Student: What surface does this binder cover on its target, a DUF309 domain-containing protein from Bacillaceae?

Target: MYPPHYIAFLTYFHVERDYFECHEVLELEWKKQADPDRLSPWVILIQIAVGLYHERRGNEKGARILYSRVENRLRERCFHLEDLGINEKQVQQDMHERSHSVGQATFTDYDLPLCDPFLIAIIQQAKRSKQTSVLTYEQLVHKHRYHHNKKEKRKKPN

Starting binder: MSELMRRVLELVADAYILDEQDVKELAENPDDLYVLLAAAKQYGFGNSPLISPELIKEFKEEINQ

Predicted starting complex, target first:
């Protein structure tokens, strides 16, 4: 059975398209380990989300570098994404294609190649239940600004 | 390796959750490292609150030598 934070990640990724929260929800759980494993499948998913976050904000070179590193990692070793219901070979091909197409076409959201019917059904159910996001497009794309402003109220400003 | 390079690698590795192999490769590709450092600061990716404009400028000057 899949962890709740993974289901939350998939919802942010596929339904909300909130790549900032994708990174936050997985990183929070990954860092709870005494010695977080940088070779785990969680890091692959975090890096994909970070790449998409930067591409959508116009950092084309940063996004290309991240997609290429994900592709290279998947080429060199198995990260066991199939245990998360994801077709790992297809992700590798997708990262290859995105790393070569960044900046040549309008940004498009990415769908992870889910191969577990349970996950596909959960995501489709969540899409049918979705209301209009409470964040505007500008707020969603630049969510880090709103996150930092909240933290500044509780800590010294930088 | 310089102290500045080591610090930049540490900050970028934290911001992008890179492993030792990625760090080794970036240490040999300082232009790519600079792009990631500047991107982490400019777009405020949440793992890099310690990247200052001064650090970015110093690193740019070092890699242009």
């Amino acid at each position: 059975m899949y962890p709740p934070h993974y289901i939350a990640f998939l919802t942010y990724f596929h339904v909300e398209r909130d790549y900032f929260e994708c990174h936050e929800v997985l990183e929070l759980e990954w860092k709870k380990q005494a010695d977080p494993d940088r070779l785990s499948p969680w890091v692959i998913l975090i890096q994909i989300a970070v790449g998409l976050y930067h591409e959508r904000r116009g950092n084309e070179k940063g996004a290309r570098i991240l997609y290429s590193r994900v592709e290279n990692r998947l080429r060199e070793r198995c990260f066991h994404l199939e245990d998360l219901g994801i077709n790992e070979k297809q992700v590798q091909q997708d990262m290859h294609e995105r790393s070569h197409s960044v900046g040549q076409a309008t940004f498009t959201d990415y769908d992870l190649p889910l191969c577990d019917p349970f996950l596909i059904a959960i995501i489709q159910q969540a899409k049918r239940s979705k209301q209009t996001s409470v964040l505007t497009y500008e707020q969603l794309v630049h969510k880090h600004r709103y996150h930092h402003n909240k933290k500044e109220k509780r800590k010294k400003p930088n | 390796m310089s102290e500045l390079m080591r610090r930049v690698l540490e900050l970028v590795a934290d911001a992008y959750i890179l492993d030792e192999q990625d760090v080794k490769e970036l240490a040999e590709n300082p232009d790519d490292l600079y792009v990631l450092l500047a991107a982490a600061k400019q777009y405020g990716f949440g793992n890099s609150p310690l990247i200052s404009p001064e650090l970015i400028k110093e690193f740019k000057e070092e890699i242009n030598q």

Tutor: A mostly helical face, with nonpolar target residues such as W30, V43, I46, V50, I65 and L66, and arginines including R38, R69 and R73. All structures and binding effects here are computed, not measured.

Student: I need a binder at least as good as the start. Is the binder swap V35E predicted to clear that bar?

Tutor: Yes, it roughly matches it. V35, in the binder's third helix, rests against target K61, while glutamate only grazes target I65. Binder Y16 and F45 gain contacts with target H54 and Y53, respectively, which may compensate. The start remains the best design so far.

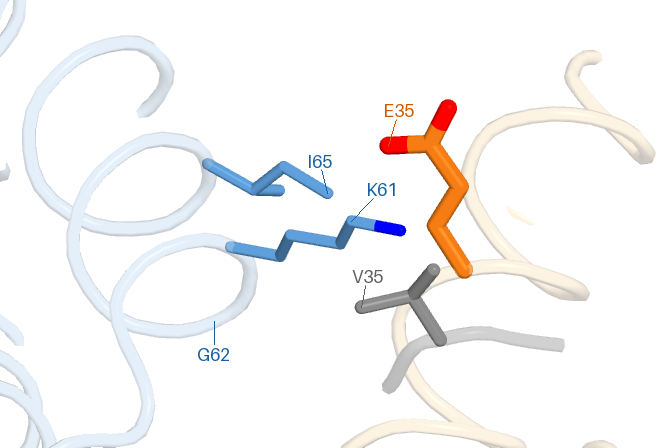
V35E near target K61, G62 and I65, with the old side chain gray, the new one orange and target residues blue. The close-ups each come from a single predicted structure, whose polar contacts are dashed; the text counts only contacts that most of the models share.

Student: Say we engineer in I17T. Predicted gain, loss, or no real change?

Tutor: No real change. This binder loop residue nestles among target E27, W30, V43 and I46. Threonine keeps W30, I46 and a backbone hydrogen bond to target Q47, and its hydroxyl allows a hydrogen bond to target H23. The pose shifts, and polar gains seem to offset lost packing. We keep I17.

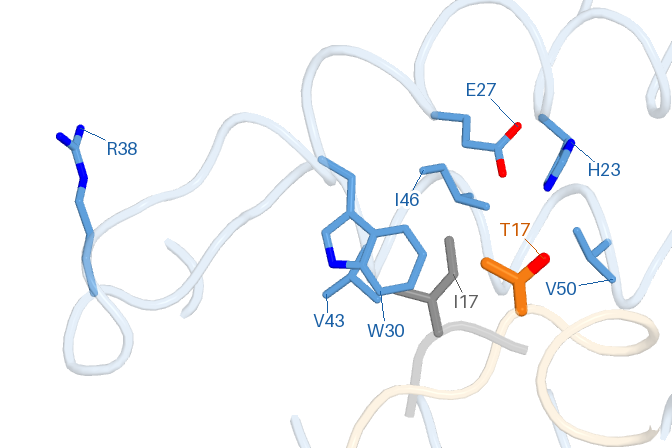
I17T among target H23, E27, W30, V43 and I46.

Student: Is Y16N expected to enhance or reduce affinity?

Tutor: To reduce it. Y16, in the first helix, lies against target V50 and L66, and its backbone hydrogen-bonds to target Q47. The variant has no reliable pose, but small, polar asparagine probably cannot cover that nonpolar patch.

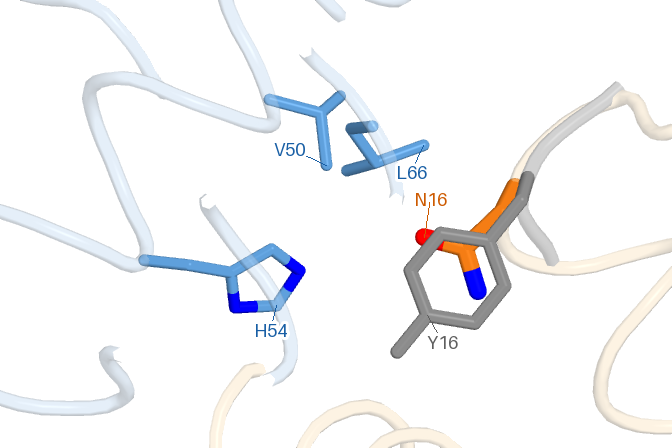
Y16N beside target V50, H54 and L66.

Student: Does G44Y compromise predicted binding?

Tutor: Yes, it does. This loop glycine has no consistent target contact, and the variant cannot be placed with confidence. The loop may need glycine's flexibility or lack room for a ring.

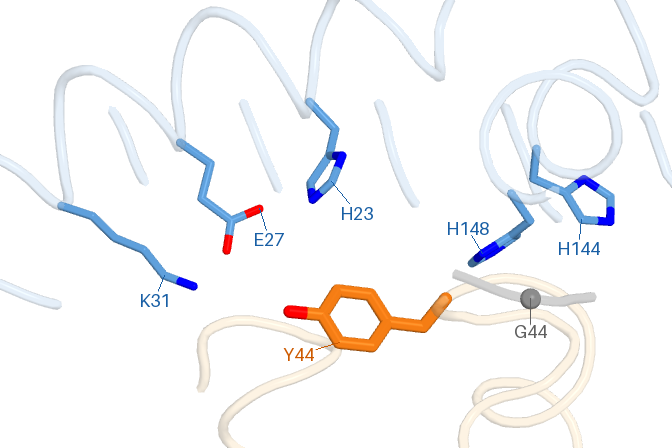
G44Y laid onto the earlier pose, near target H23, E27 and K31.

Student: If we make F45I, does modelled binding suffer?

Tutor: No, it improves greatly. The loop phenylalanine sits against target H23 and V50, whereas isoleucine just brushes H23. Reduced contact doesn't explain the gain, though a smaller, branched side chain may let the loop settle more easily. This becomes the best design so far, and the next trial builds on it.

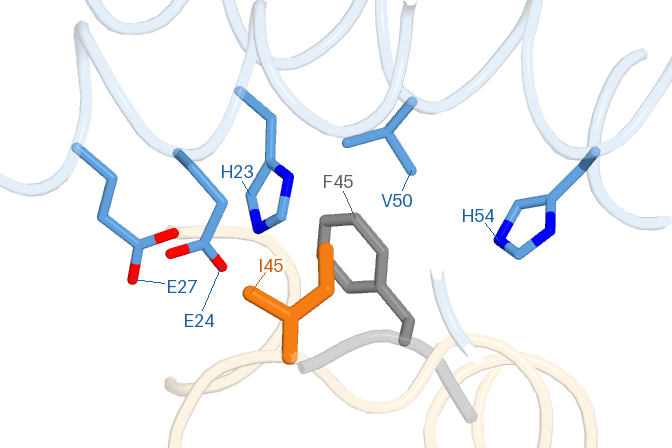
F45I near target H23, V50 and H54.

Student: Is Q21S predicted to be at least as good as that design?

Tutor: No, it falls far short. Q21, in the second helix, leans on target R73 and hydrogen-bonds to target E76. Serine hardly reaches R73 and loses that bond, so it is probably too short.

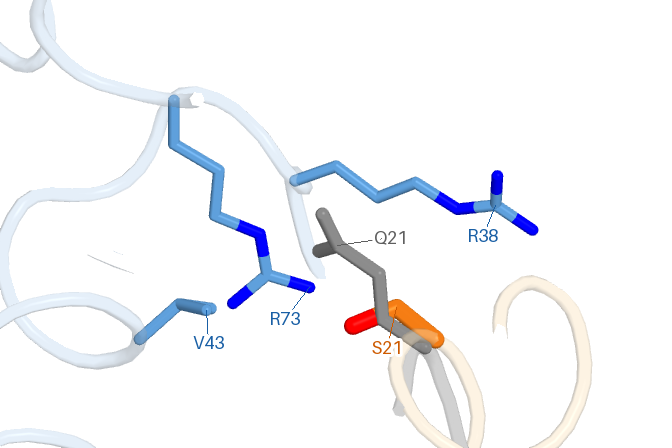
Q21S near target R73, with the old binder laid onto the new pose.

Student: Say we put in A39P. What is the predicted change?

Tutor: A large loss. Alanine in the third helix touches target H54, while proline touches target N59 instead. Binder Q42 gains a backbone hydrogen bond to target R57, and binder D22 replaces L26 in packing against target R69. Proline lacks a backbone NH, so it may distort the helix.

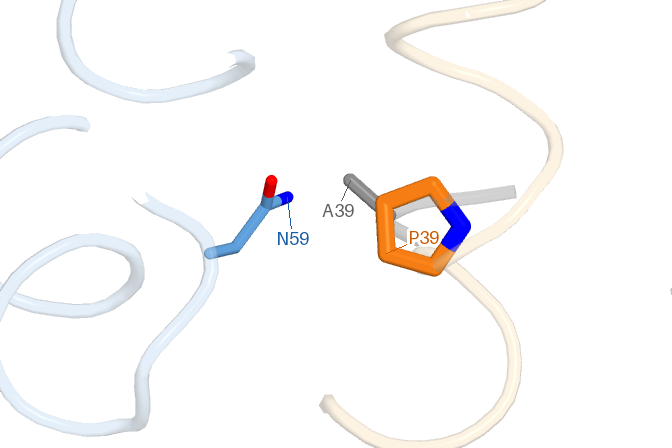
A39P beside target N59, with the old binder laid onto the new pose.

Student: Is Y16M expected to raise or lower affinity?

Tutor: To lower it sharply. In the best design so far, the tyrosine spans target V50, H54 and L66. Methionine keeps only L66 and the backbone bond to target Q47, and the pose moves. Taken with asparagine, this suggests the patch needs a broad ring, and that being nonpolar is not enough.

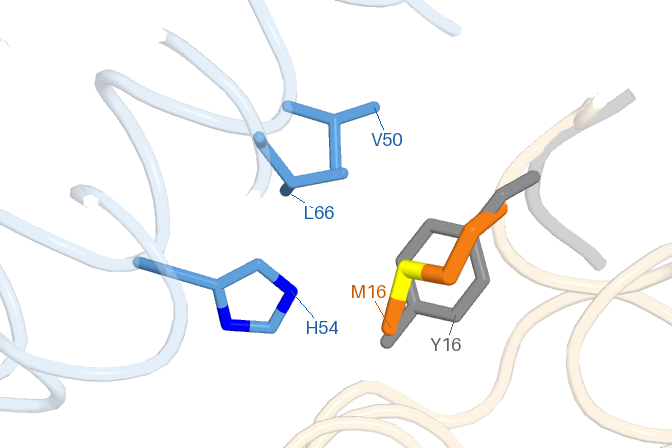
Y16M beside target V50, H54 and L66.

Student: Does D19Q weaken predicted binding?

Tutor: Yes, severely. The loop aspartate touches target L39 and forms a salt bridge with target R73. Neutral glutamine gives up both for target W30, V43 and a hydrogen bond to the backbone of target P36, in a shifted pose. Lost charge and added length could each contribute.

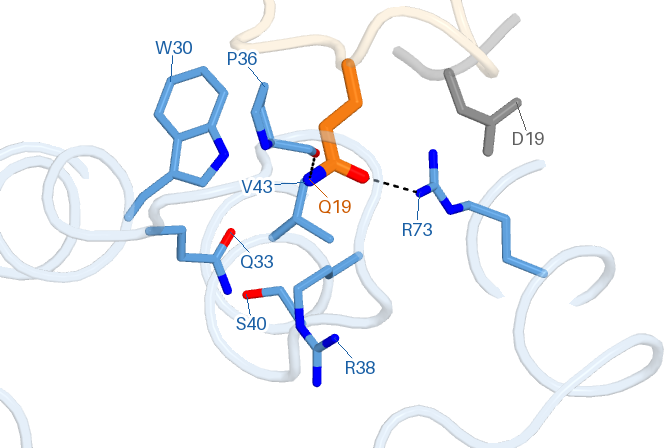
D19Q among target W30, P36, V43 and R73.

Student: With A13V, would modelled binding suffer?

Tutor: Yes, heavily. The backbone of A13, in the first helix, hydrogen-bonds to target R38, and valine keeps no stable contact. Its branching suits helices less well and may disturb that backbone.

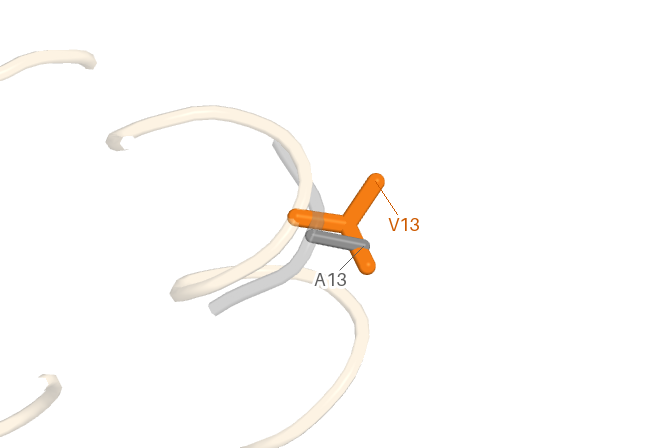
A13V, with no target residue close enough to be drawn.

Student: Is P49S predicted to hold the level of the best design so far?

Tutor: No, it falls well below. Neither residue makes lasting contact with the target from this loop, so contacts offer no explanation. Proline's rigidity may help shape the binder.

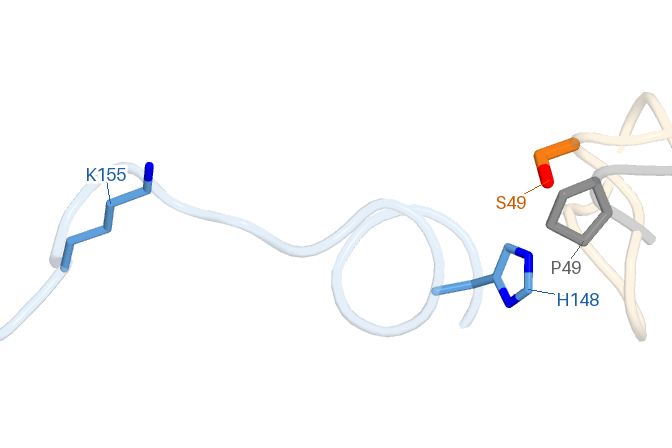
P49S with target H148 and K155.

Student: Say we try D32E. Predicted gain, loss, or neither?

Tutor: A large loss. Both acids touch target I65 from the third helix, and the longer glutamate adds a salt bridge to target R69. The pose also shifts, so that bridge may come at the expense of the overall fit.

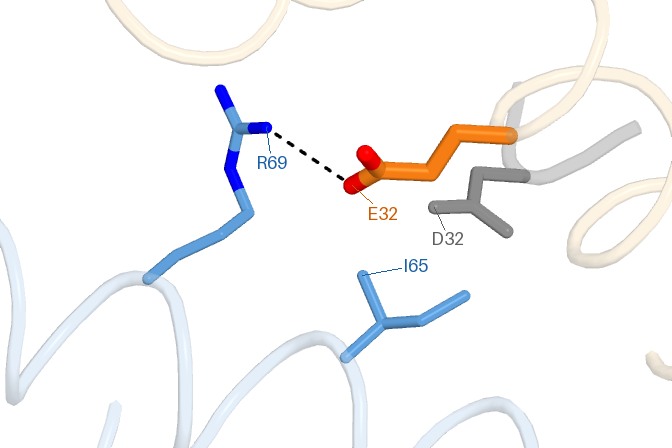
D32E beside target I65 and R69.

Student: What is A13G expected to do to affinity?

Tutor: Reduce it greatly. The backbone bond to target R38 disappears, as with valine, and here the pose changes. Both replacements favor helices less than alanine does, which could be the common cause.

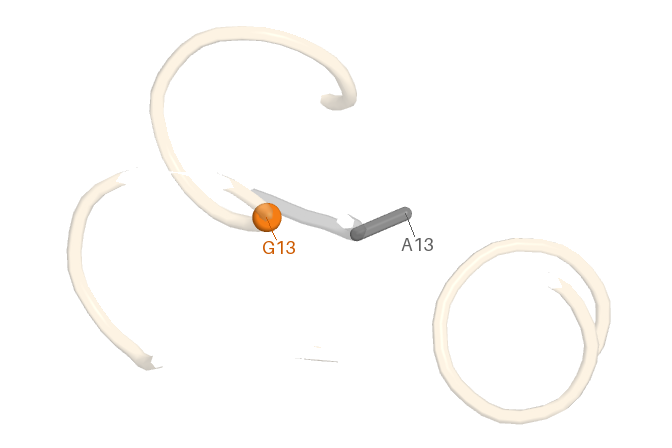
A13G, with no target residue near enough to be shown.

Student: Does D19E compromise binding in the model?

Tutor: Yes, badly. No dependable pose emerges to replace aspartate's contacts with target L39 and R73. Glutamate keeps the charge, so charge alone is insufficient. Like glutamine, it is one carbon longer, suggesting that this loop needs aspartate's short reach.

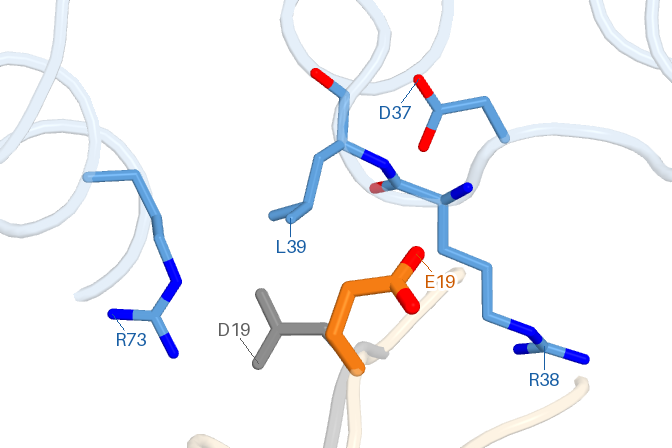
D19E laid onto the earlier pose, near target R38, L39 and R73.

Student: If we make V35L, does predicted binding suffer?

Tutor: Yes, a great deal. Valine now fits against target K61 and I65, while the leucine variant's placement is uncertain. Glutamate was tolerated in the starting design, so size alone is a poor explanation. Leucine's forked, nonpolar end may be harder to accommodate.

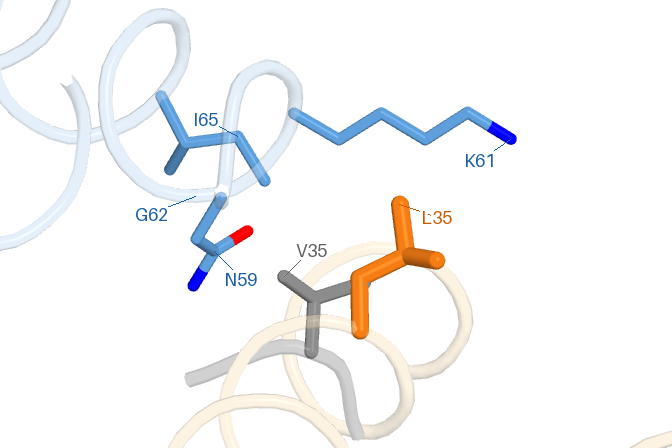
V35L near target N59, K61, G62 and I65.

Student: Is L26D predicted to measure up to the best design so far?

Tutor: No, it misses by a wide margin. Leucine in the second helix lies against target R69. Aspartate makes a salt bridge with it instead, and the binder shifts. Arginine has a nonpolar stem as well as a charged tip, and covering the stem may matter more here.

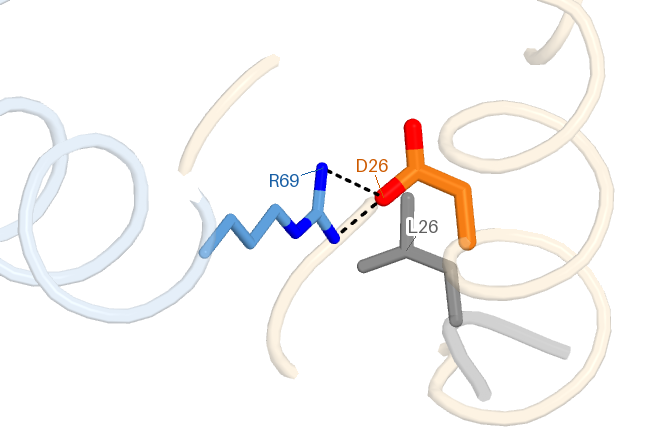
L26D beside target R69.

Student: Say we engineer in Q42K. Predicted gain, loss, or no real change?

Tutor: A large gain. Neither side chain holds a target contact from this third-helix position, so the effect appears indirect. The pose shifts, bringing binder I45 against target V50, but also binder E25 near the like-charged target E76. The added packing may help, though these contacts don't fully explain the gain. We keep the swap.

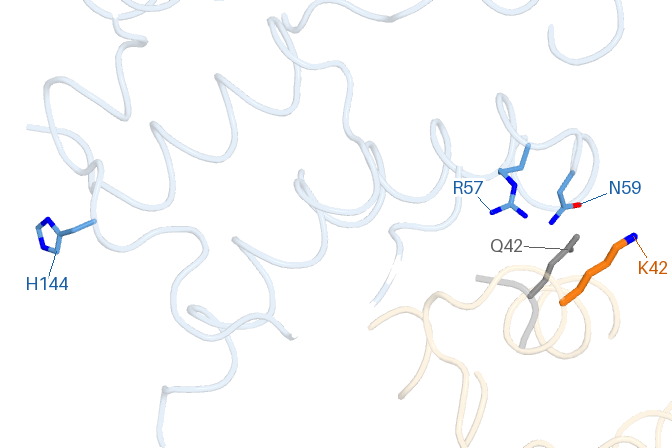
Q42K near target R57, N59 and H144.

Student: Which design comes out best overall?

Tutor: F45I+Q42K, which is predicted to bind far better than the start, with a confidently modelled interface.

Final binder: MSELMRRVLELVADAYILDEQDVKELAENPDDLYVLLAAAKKYGIGNSPLISPELIKEFKEEINQ

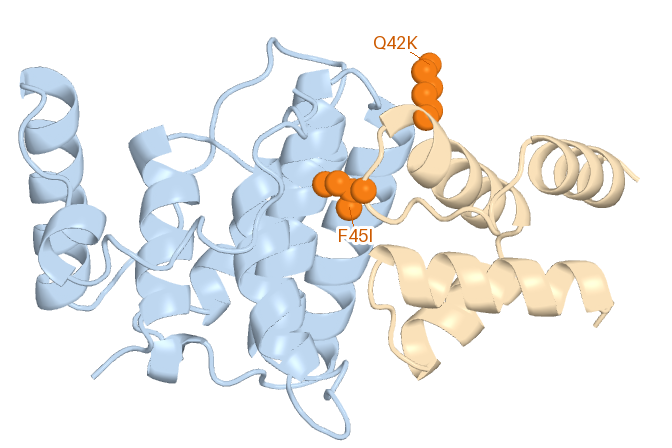
The final complex, with the target pale blue, the binder pale orange and the side chains that differ from the start as orange spheres.

Student: So what does this target want from a binder?

Tutor: The predictions favor a broad aromatic side chain at binder position 16, over target V50 and L66, and isoleucine rather than phenylalanine at 45, where it finally meets target F20, H23, V50 and Y53. Binder I17 sits among target W30, V43 and I46, though threonine is tolerated in the starting design. Binder V35 and L36 cover target I65, while binder Y43 lies against target H54, R57 and N59.

Around the target's arginines, the favored binder offers R38 the backbone of A13 and L18 and the charge of D14. Its D22 and E25 supply salt bridges to target R69 and R73, with binder L26 and Q21 packing alongside. Short aspartates are preferred at binder positions 19 and 32, although D19 no longer bridges to target R73 in the final pose. Lysine is favored at 42, apparently indirectly.

The predictions argue against proline at binder position 39, leucine at 35, and replacing binder A13, G44 or P49. They also discourage chasing extra salt bridges to target R69, since both swaps that add one shift the pose and fare far worse.